# Designing a minibinder for a Cyclobacterium redoxin

The binder covers a surface of a redoxin family protein from Cyclobacterium where an exposed proline and phenylalanine sit at the start of a helix, ringed by loops bearing polar and charged side chains. The binder has 66 residues, folded into two helices joined by a loop.

Target sequence: MVFFLWAFVAYGQKITNLELVDAFTGQRISTSKQGAAKTMVFVFTSMNCPFAKLYEDRILALHQKYGNEDLAFALVNPHAWMETENQAQMQQLHWARQAGIPFLMDPDQTFTRMCGAKKIPEAVVISSGPTGYSIVYQGAIDNNAQSAESVSVPYLNNAIQDILDRRRPGPAATRAVGCTIRPIH

Starting binder: MRELIEEFFERIREQYRNFMDFRRQQRENSDDKDGSKFDPRKFLKNMIEMLIDSLKYLFKKLLENQ

Computed backbone of the complex, before any changes:
Amino acid sequence: MVFFLWAFVAYGQKITNLELVDAFTGQRISTSKQGAAKTMVFVFTSMNCPFAKLYEDRILALHQKYGNEDLAFALVNPHAWMETENQAQMQQLHWARQAGIPFLMDPDQTFTRMCGAKKIPEAVVISSGPTGYSIVYQGAIDNNAQSAESVSVPYLNNAIQDILDRRRPGPAATRAVGCTIRPIH
Amino acid sequence: MRELIEEFFERIREQYRNFMDFRRQQRENSDDKDGSKFDPRKFLKNMIEMLIDSLKYLFKKLLENQ
């Protein structure tokens, strides 16, 4: 009995579909529409967080390694309410635009709150199940923001590998370190 | 206009808050096994570049307004 309750908690928060605007194209993108990618990797980021900039190459590398029509990457900006879209700041995200990674705006923070995201960068991985999408991993990209070469535990890579191997990520949650997400209120 | 200047100073304030977040999390991580010593150089480099980019944007917009 306790084992079933533990398993349910390990599946994480249910994620209902939202439509967010991709700042690169102006098009609305579904976060979790049934029939889309089985797995979605969201990385919370913003145009003004020095922590997020430390991870750009690592996010790109993960997208190049794992990204496809069944495992999609997207950036989510929870600070869209306080960051204006100007050309200089959008150029900082050129790497994502060139890679085809959408930059989804969450100006009312509905998606941010639904995920329970607290940091930039913070990864939230959702997978499609019988009752829709749920969070299967949430936390840091890895255990060393300062240096990719000094990473000893690549949390997000390992979570993606577990999902591809049809296993639950272990751990399902880790502590993200980064800029604190500023609530609208 | 004054709105451009105020936006620039708000970005400075945001970077100050980000630096204070970094410092706070360094202290919190001293209890964790993650263990990397705090080396602020890459963080500070990124913060300074973001401030310089903000200044460049301000100049561009001021020159466009003449």
């Amino acid at each position: 009995m306790v084992f079933f309750l533990w398993a349910f908690v390990a599946y994480g928060q249910k994620i209902t579909n939202l439509e967010l605007v991709d700042a690169f194209t102006g098009q609305r993108i579904s976060t979790s529409k049934q029939g889309a990618a089985k797995t979605m990797v969201f990385v919370f980021t913003s145009m003004n967080c020095p922590f997020a900039k430390l991870y750009e190459d690592r996010i790109l590398a993960l997208h190049q390694k794992y990204g496809n029509e069944d495992l999609a990457f997207a950036l989510v900006n929870p600070h869209a309410w306080m960051e204006t879209e100007n050309q200089a700041q959008m150029q900082q995200l050129h790497w994502a635009r060139q890679a085809g990674i959408p930059f989804l705006m969450d100006p009312d923070q509905t998606f941010t709150r639904m995920c329970g995201a607290k940091k930039i960068p913070e990864a939230v991985v959702i997978s499609s199940g019988p009752t829709g999408y749920s969070i299967v991993y949430q936390g840091a990209i890895d255990n060393n923001a300062q240096s990719a070469e000094s990473v000893s535990v690549p949390y997000l890579n390992n979570a993606i590998q577990d999902i591809l191997d049809r296993r639950r990520p272990g751990p399902a949650a880790t502590r993200a370190v980064g800029c604190t997400i500023r609530p609208i209120h | 206009m004054r709105e451009l200047i105020e936006e620039f100073f708000e970005r400075i304030r945001e970077q100050y808050r980000n630096f204070m977040d970094f410092r706070r999390q360094q202290r919190e991580n001293s209890d964790d096994k993650d263990g990397s010593k705090f080396d602020p150089r890459k963080f500070l480099k990124n913060m300074i570049e973001m401030l310089i980019d903000s200044l460049k944007y301000l100049f561009k917009k001021l020159l466009e307004n003449q």

All structures and binding outcomes here are computed rather than measured. Each mutant is built on the current lead, initially the starting binder, and compared with it. Substitutions always refer to the binder.

## 1. S54->N

S54->N gives a binder predicted to hold the target more tightly, and it becomes the current lead. Neither side chain at this helix 2 position makes a steady contact, so the benefit appears indirect. The binder shifts, bringing its F19 against target P50 and F51, while its Q15 and N18 lose hydrogen bonds to the backbone of target N48.

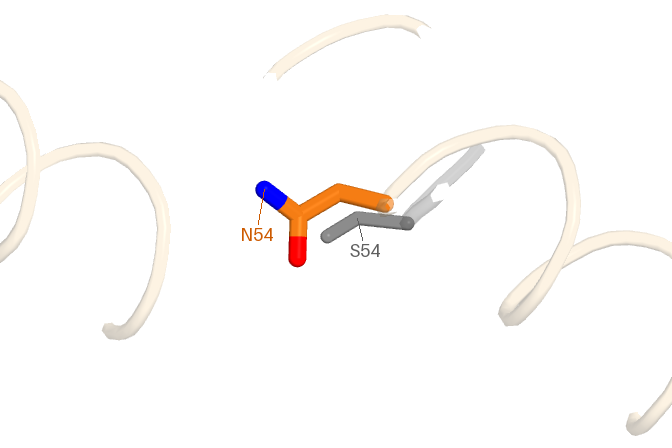
S54->N, with the old binder laid onto the new pose and no target residue near enough to draw; close-ups show old side chains in gray, new ones in orange and target residues in blue. In every panel, a dashed line is a polar contact in that particular model; the text follows the consensus of the predictions, so the two can differ.

## 2. D21->E, F22->Y, D32->E

The D21->E, F22->Y, D32->E mutant loses predicted affinity. In helix 1, E21 drops the hydrogen bond that D21 makes to target T180, while Y22 keeps the phenylalanine's packing partners. Loop position 32 goes from grazing target R175 to no steady contact. The lost bond may matter, but no substitution is isolated.

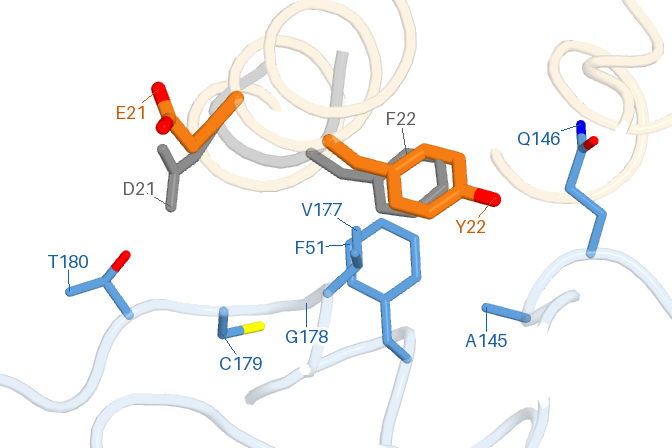
F22->Y and D21->E beside target F51, A145, Q146, V177 and T180.

## 3. F19->G, S36->D, K42->Q

With F19->G, S36->D and K42->Q, predicted binding weakens sharply. Glycine removes the ring resting on target P50 and F51 and may destabilize helix 1. In the loop, D36 holds target N144 but loses serine's bonds to N143. In helix 2, Q42 loses target S147. Any of these could contribute.

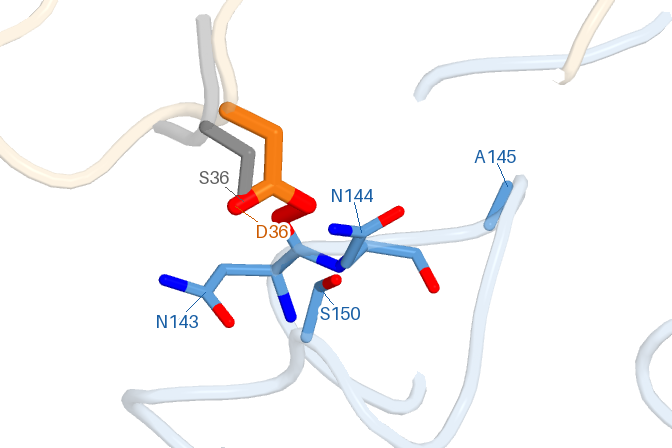
S36->D beside target N143, N144, A145 and S150.

## 4. R17->N, F43->W, D53->P

The mutant combining R17->N, F43->W and D53->P is likely far looser than the current lead, and cannot be placed reliably on the target. Beforehand, binder R17 lies near the like-charged target R182, while binder F43 and D53 only brush target Q146 and K53, respectively. Proline could disrupt helix 2, though its effect is not separable here.

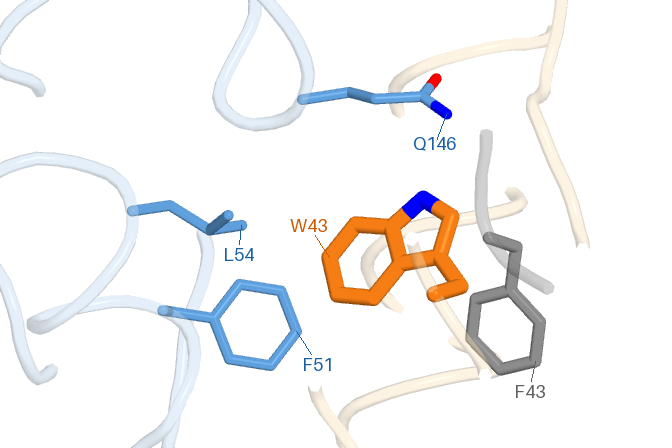
F43->W with target F51, L54 and Q146.

## 5. D21->F, D39->H, F43->N

For D21->F, D39->H and F43->N, the computed verdict is strongly unfavorable, and no dependable binding arrangement emerges. In the lead, binder D21 hydrogen-bonds to target T180, the backbone of binder D39 bonds to target Q146, and binder F43 grazes Q146. Phenylalanine cannot reproduce aspartate's bond, but the cause remains unresolved.

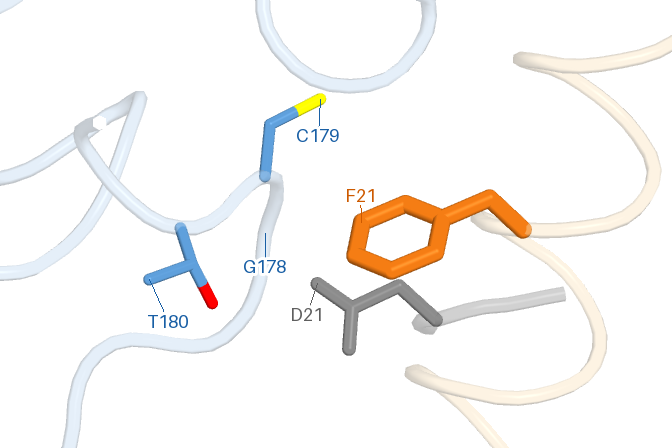
D21->F beside target G178, C179 and T180.

## 6. N46->I

N46->I yields a much looser predicted binder. In helix 2, N46 rests on target L54 and hydrogen-bonds to the backbone of target Q146. Isoleucine packs against target P50, K53 and L54, and the binder shifts. The added packing apparently does not make up for losing a side chain that can hydrogen-bond.

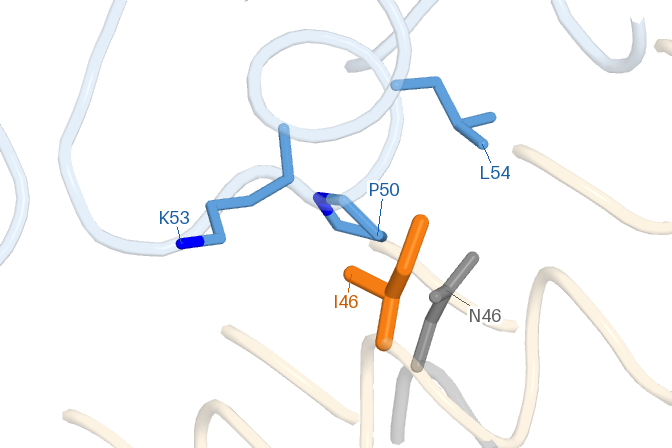
N46->I with target P50, K53 and L54, the old binder laid onto the new pose.

## 7. M50->I

The M50->I mutant gains predicted affinity and becomes the current lead. In helix 2, methionine touches target P50 and K53; isoleucine also reaches N48 and C49. Its compact, branched shape may fit this patch better. The binder also moves, so that its F19 leaves target P50 and F51 and its E7 hydrogen-bonds to target T84.

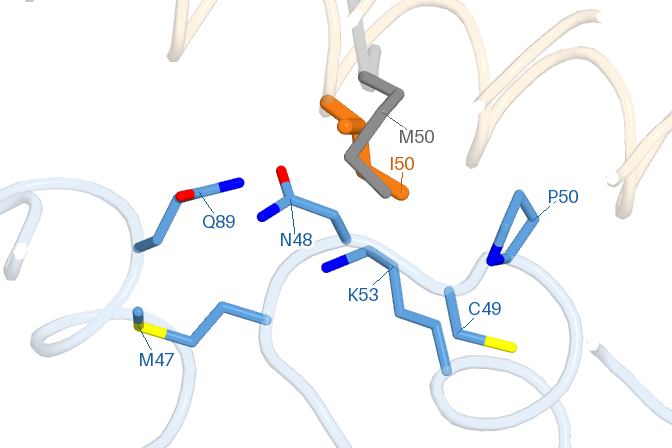
M50->I with target N48, C49, P50 and K53, the old binder laid onto the new pose.

## 8. E14->L, D53->Q, Y57->S

With E14->L, D53->Q and Y57->S, modelled binding strength falls steeply. L14 removes an acid near target E83 but makes only glancing contacts. Q53 retains target A88 while losing aspartate's contacts with N86, Q89 and Q92. S57 gives up tyrosine's packing on target T84 and N86. Together they plausibly loosen the far end of helix 2.

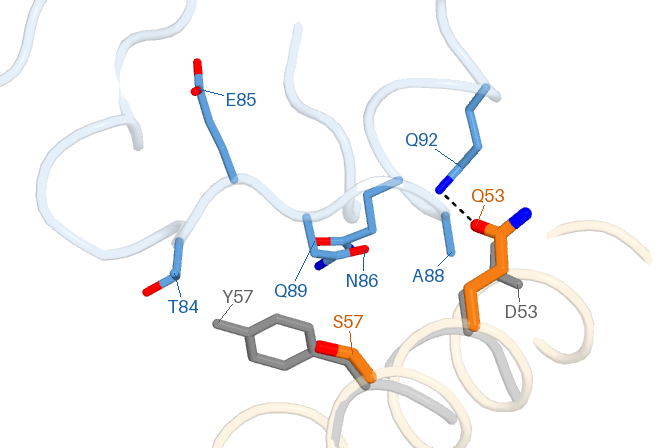
D53->Q and Y57->S beside target T84, N86, A88, Q89 and Q92.

## 9. D34->A

D34->A is likely on par with the current lead and is not carried forward. Neither residue at this loop position touches the target steadily, which fits the outcome. A salt bridge appears between binder E49 and target K53, without evident benefit.

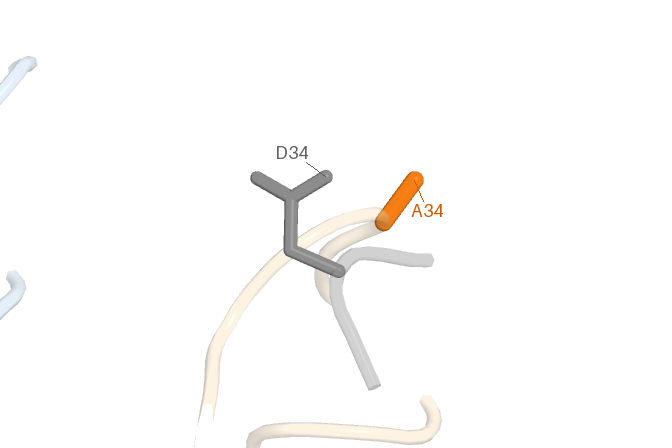
D34->A, the old binder laid onto the new pose, with no target residue near enough to draw.

## 10. E10->F, D21->R, F43->W

The prediction for E10->F, D21->R and F43->W is strongly unfavorable. F10 trades a salt bridge to target R182 for packing on M82 and R182. R21 abandons the hydrogen bonds to target T180 and puts positive charge near target K119. W43 keeps target P50 and F51 and adds L54. Poorer charge matching may outweigh the extra packing.

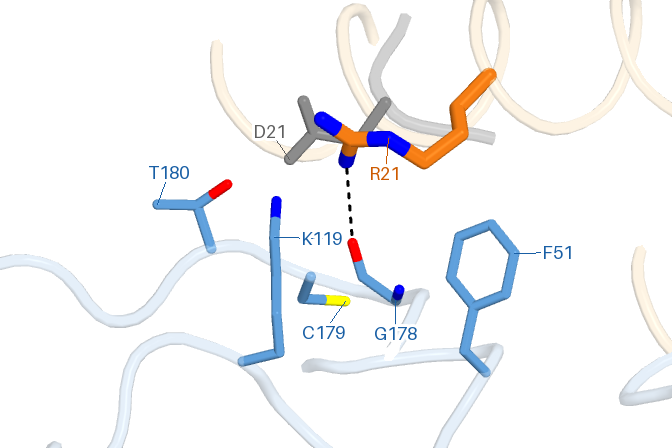
D21->R with target F51, K119 and T180.

## 11. N29->D

N29->D gives a binder predicted to be about as tight as the current lead, which stays unchanged. Near the end of helix 1, a hydrogen bond to target R175 becomes a salt bridge. If the pair is exposed to water, its charge may add little.

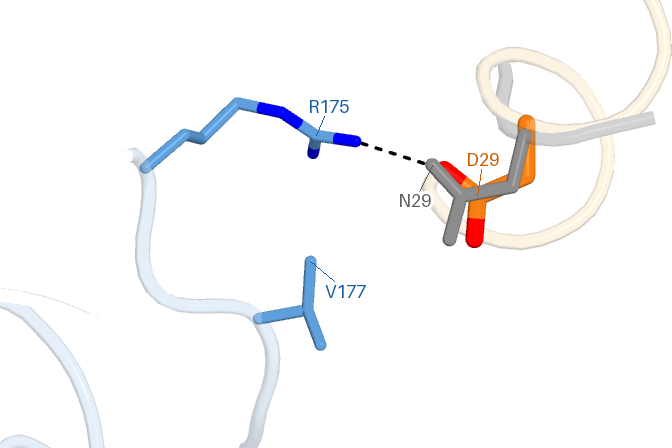
N29->D beside target R175 and V177.

## 12. N18->T

The N18->T mutant loses much of its predicted affinity and has no reliable position on the target. In helix 1, N18 hydrogen-bonds to the backbone of target N48 while lying against P50 and C179. Threonine, shorter and branched, probably cannot provide the same fit.

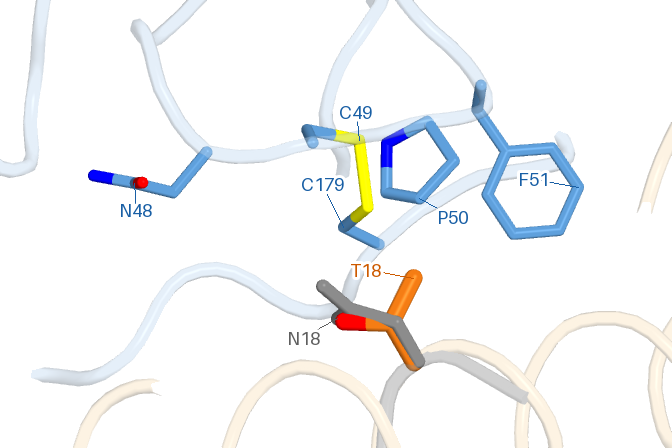
N18->T near target N48, P50 and C179, the mutant laid onto the earlier design's pose.

## 13. Q25->S

With Q25->S, predicted binding strength persists, and the current lead stays. In helix 1, glutamine packs on target V177 and bonds to the backbone of G178, whereas serine only skims target F51 and V177. Those glutamine contacts therefore seem dispensable.

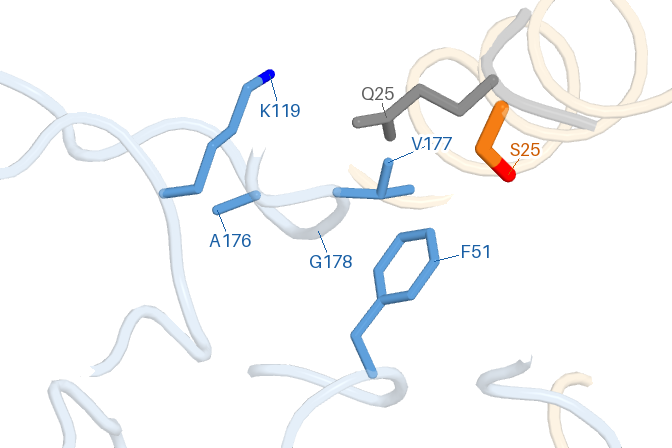
Q25->S with target F51, V177 and G178.

## 14. N54->D

N54->D is likely a far looser binder than the current lead. In the lead's present pose, binder N54 hydrogen-bonds to target N48. Aspartate bonds to target Q89 instead, and binder I50 loses contact with target C49. Since the two side chains are similar in shape, the added charge or lost hydrogen-bond donor is the probable cause.

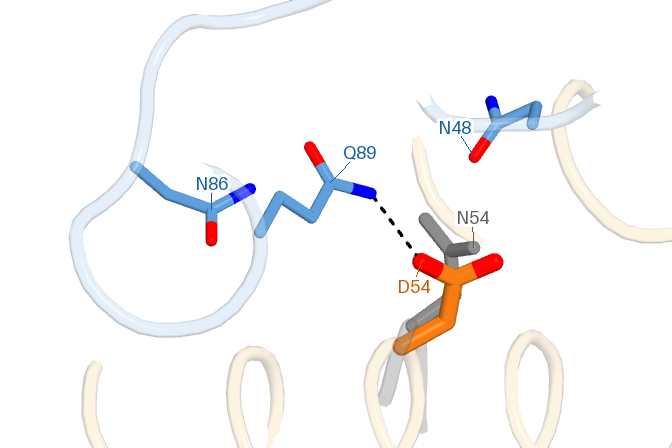
N54->D with target N48, N86 and Q89.

## 15. E10->M

The computed effect of E10->M is unfavorable. This helix 1 position exchanges its salt bridge with target R182 for packing on target M82. Phenylalanine loses the same bridge in mutant 10, suggesting that an acid suits this spot better than a hydrophobic residue.

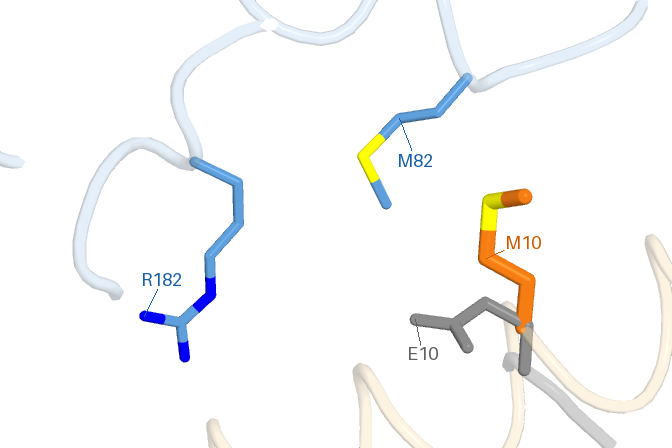
E10->M with target M82 and R182.

## 16. F22->Y, Q25->D, I50->M

Combining F22->Y, Q25->D and I50->M gives a much looser predicted binder. Y22 keeps target F51 but loses Q146. D25 leaves target V177 and G178 for a salt bridge with R175, and binder M50 lacks isoleucine's contact with target K53. Reversing the earlier gain at position 50 probably contributes, though binder N18 also loses its bond to target N48.

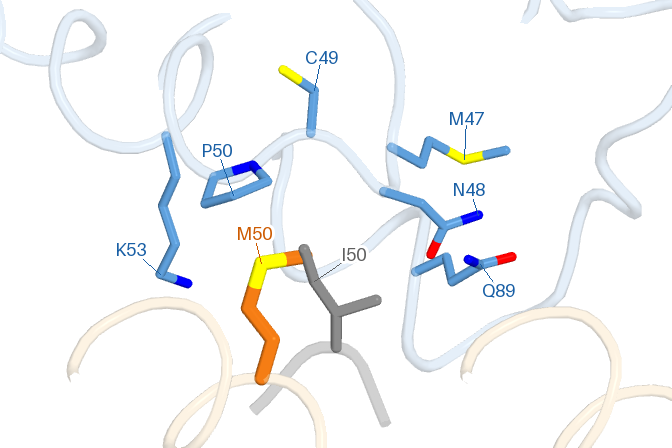
I50->M with target N48, C49, P50 and K53.

## 17. D21->E, N29->T, D53->E

The D21->E, N29->T, D53->E mutant gains predicted affinity and becomes the current lead. The longer E21 leaves target T180, packs on F51 and V177, and forms a salt bridge with R175. T29 releases R175, and E53 only brushes target N86 and Q89. Binder E7 and E14 gain salt bridges to target R182.

Better charge pairing may explain the gain, but no single substitution can be credited. D21->E also appears in mutant 2, where it makes no steady contact, so its role seems to depend on context.

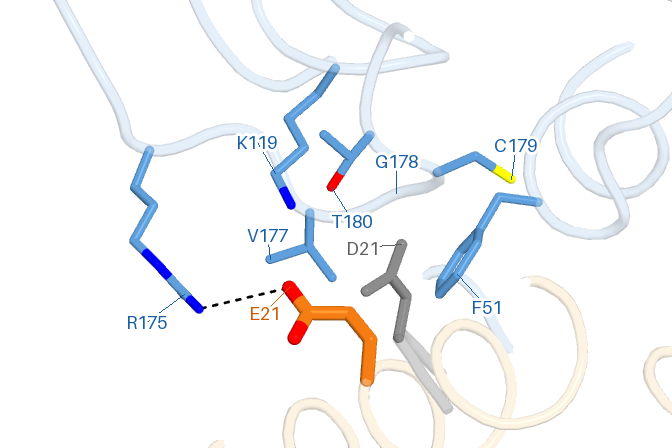
D21->E with target F51, R175, V177 and T180.

## 18. S30->P

With S30->P, predicted binding strength is about unchanged, and the substitution is not kept. Neither residue contacts the target steadily. Proline is probably tolerated because this position lies at the end of helix 1.

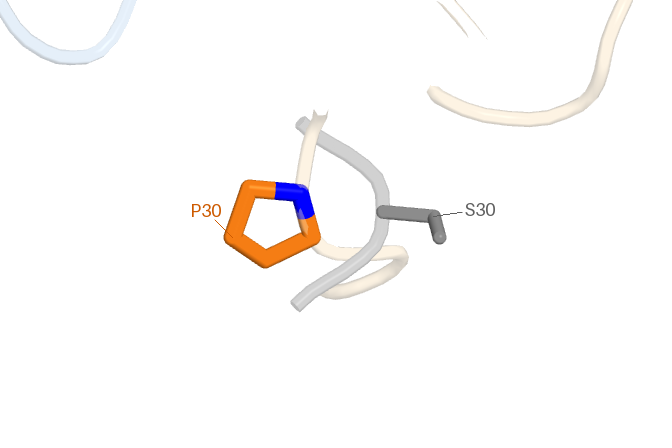
S30->P, with no target residue near enough to draw.

## The resulting design

Mutant 17 is the best overall, carrying D21->E, N29->T, M50->I, D53->E and S54->N. It is predicted to bind far better than the starting binder, with a confidently modelled interface.

Final binder: MRELIEEFFERIREQYRNFMEFRRQQRETSDDKDGSKFDPRKFLKNMIEILIENLKYLFKKLLENQ

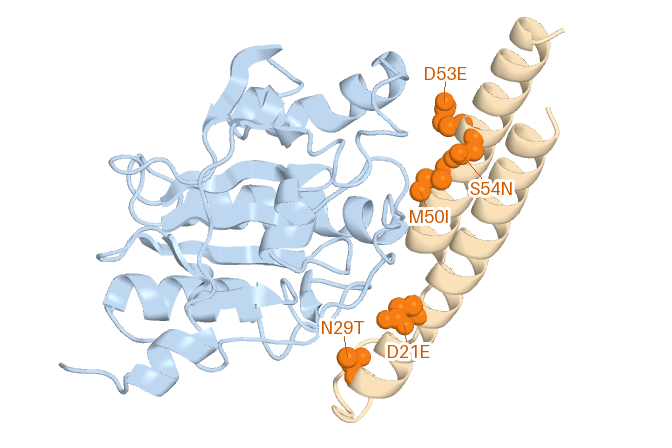
The final complex, with the target pale blue, the binder pale orange and side chains that differ from the start as orange spheres.

## What the target wants from a binder

The predictions favor hydrophobic cover around target P50 and F51, supplied by binder F22, F43, M47 and I50. Isoleucine is preferred to methionine at position 50; the other three are supported mainly by their contacts.

Around this core, the predictions favor asparagine at binder positions 18, 46 and 54. In the final model, N18 lies against target P50 and C179, N46 bonds to the backbone of target P50, and N54 bonds to target N48. Threonine at 18, isoleucine at 46 and aspartate at 54 each carry a large predicted cost.

Farther out, the models favor acids on helix 1 facing the target's arginines: binder E7 and E14 pair with R182, and E21 with R175. Binder E10 is also preferred to methionine, although its salt bridge is absent from the final model. Binder positions 25, 29, 30 and 34 tolerate the single substitutions tried. The main thing to avoid is trading a well-placed polar or charged side chain for hydrophobic packing alone.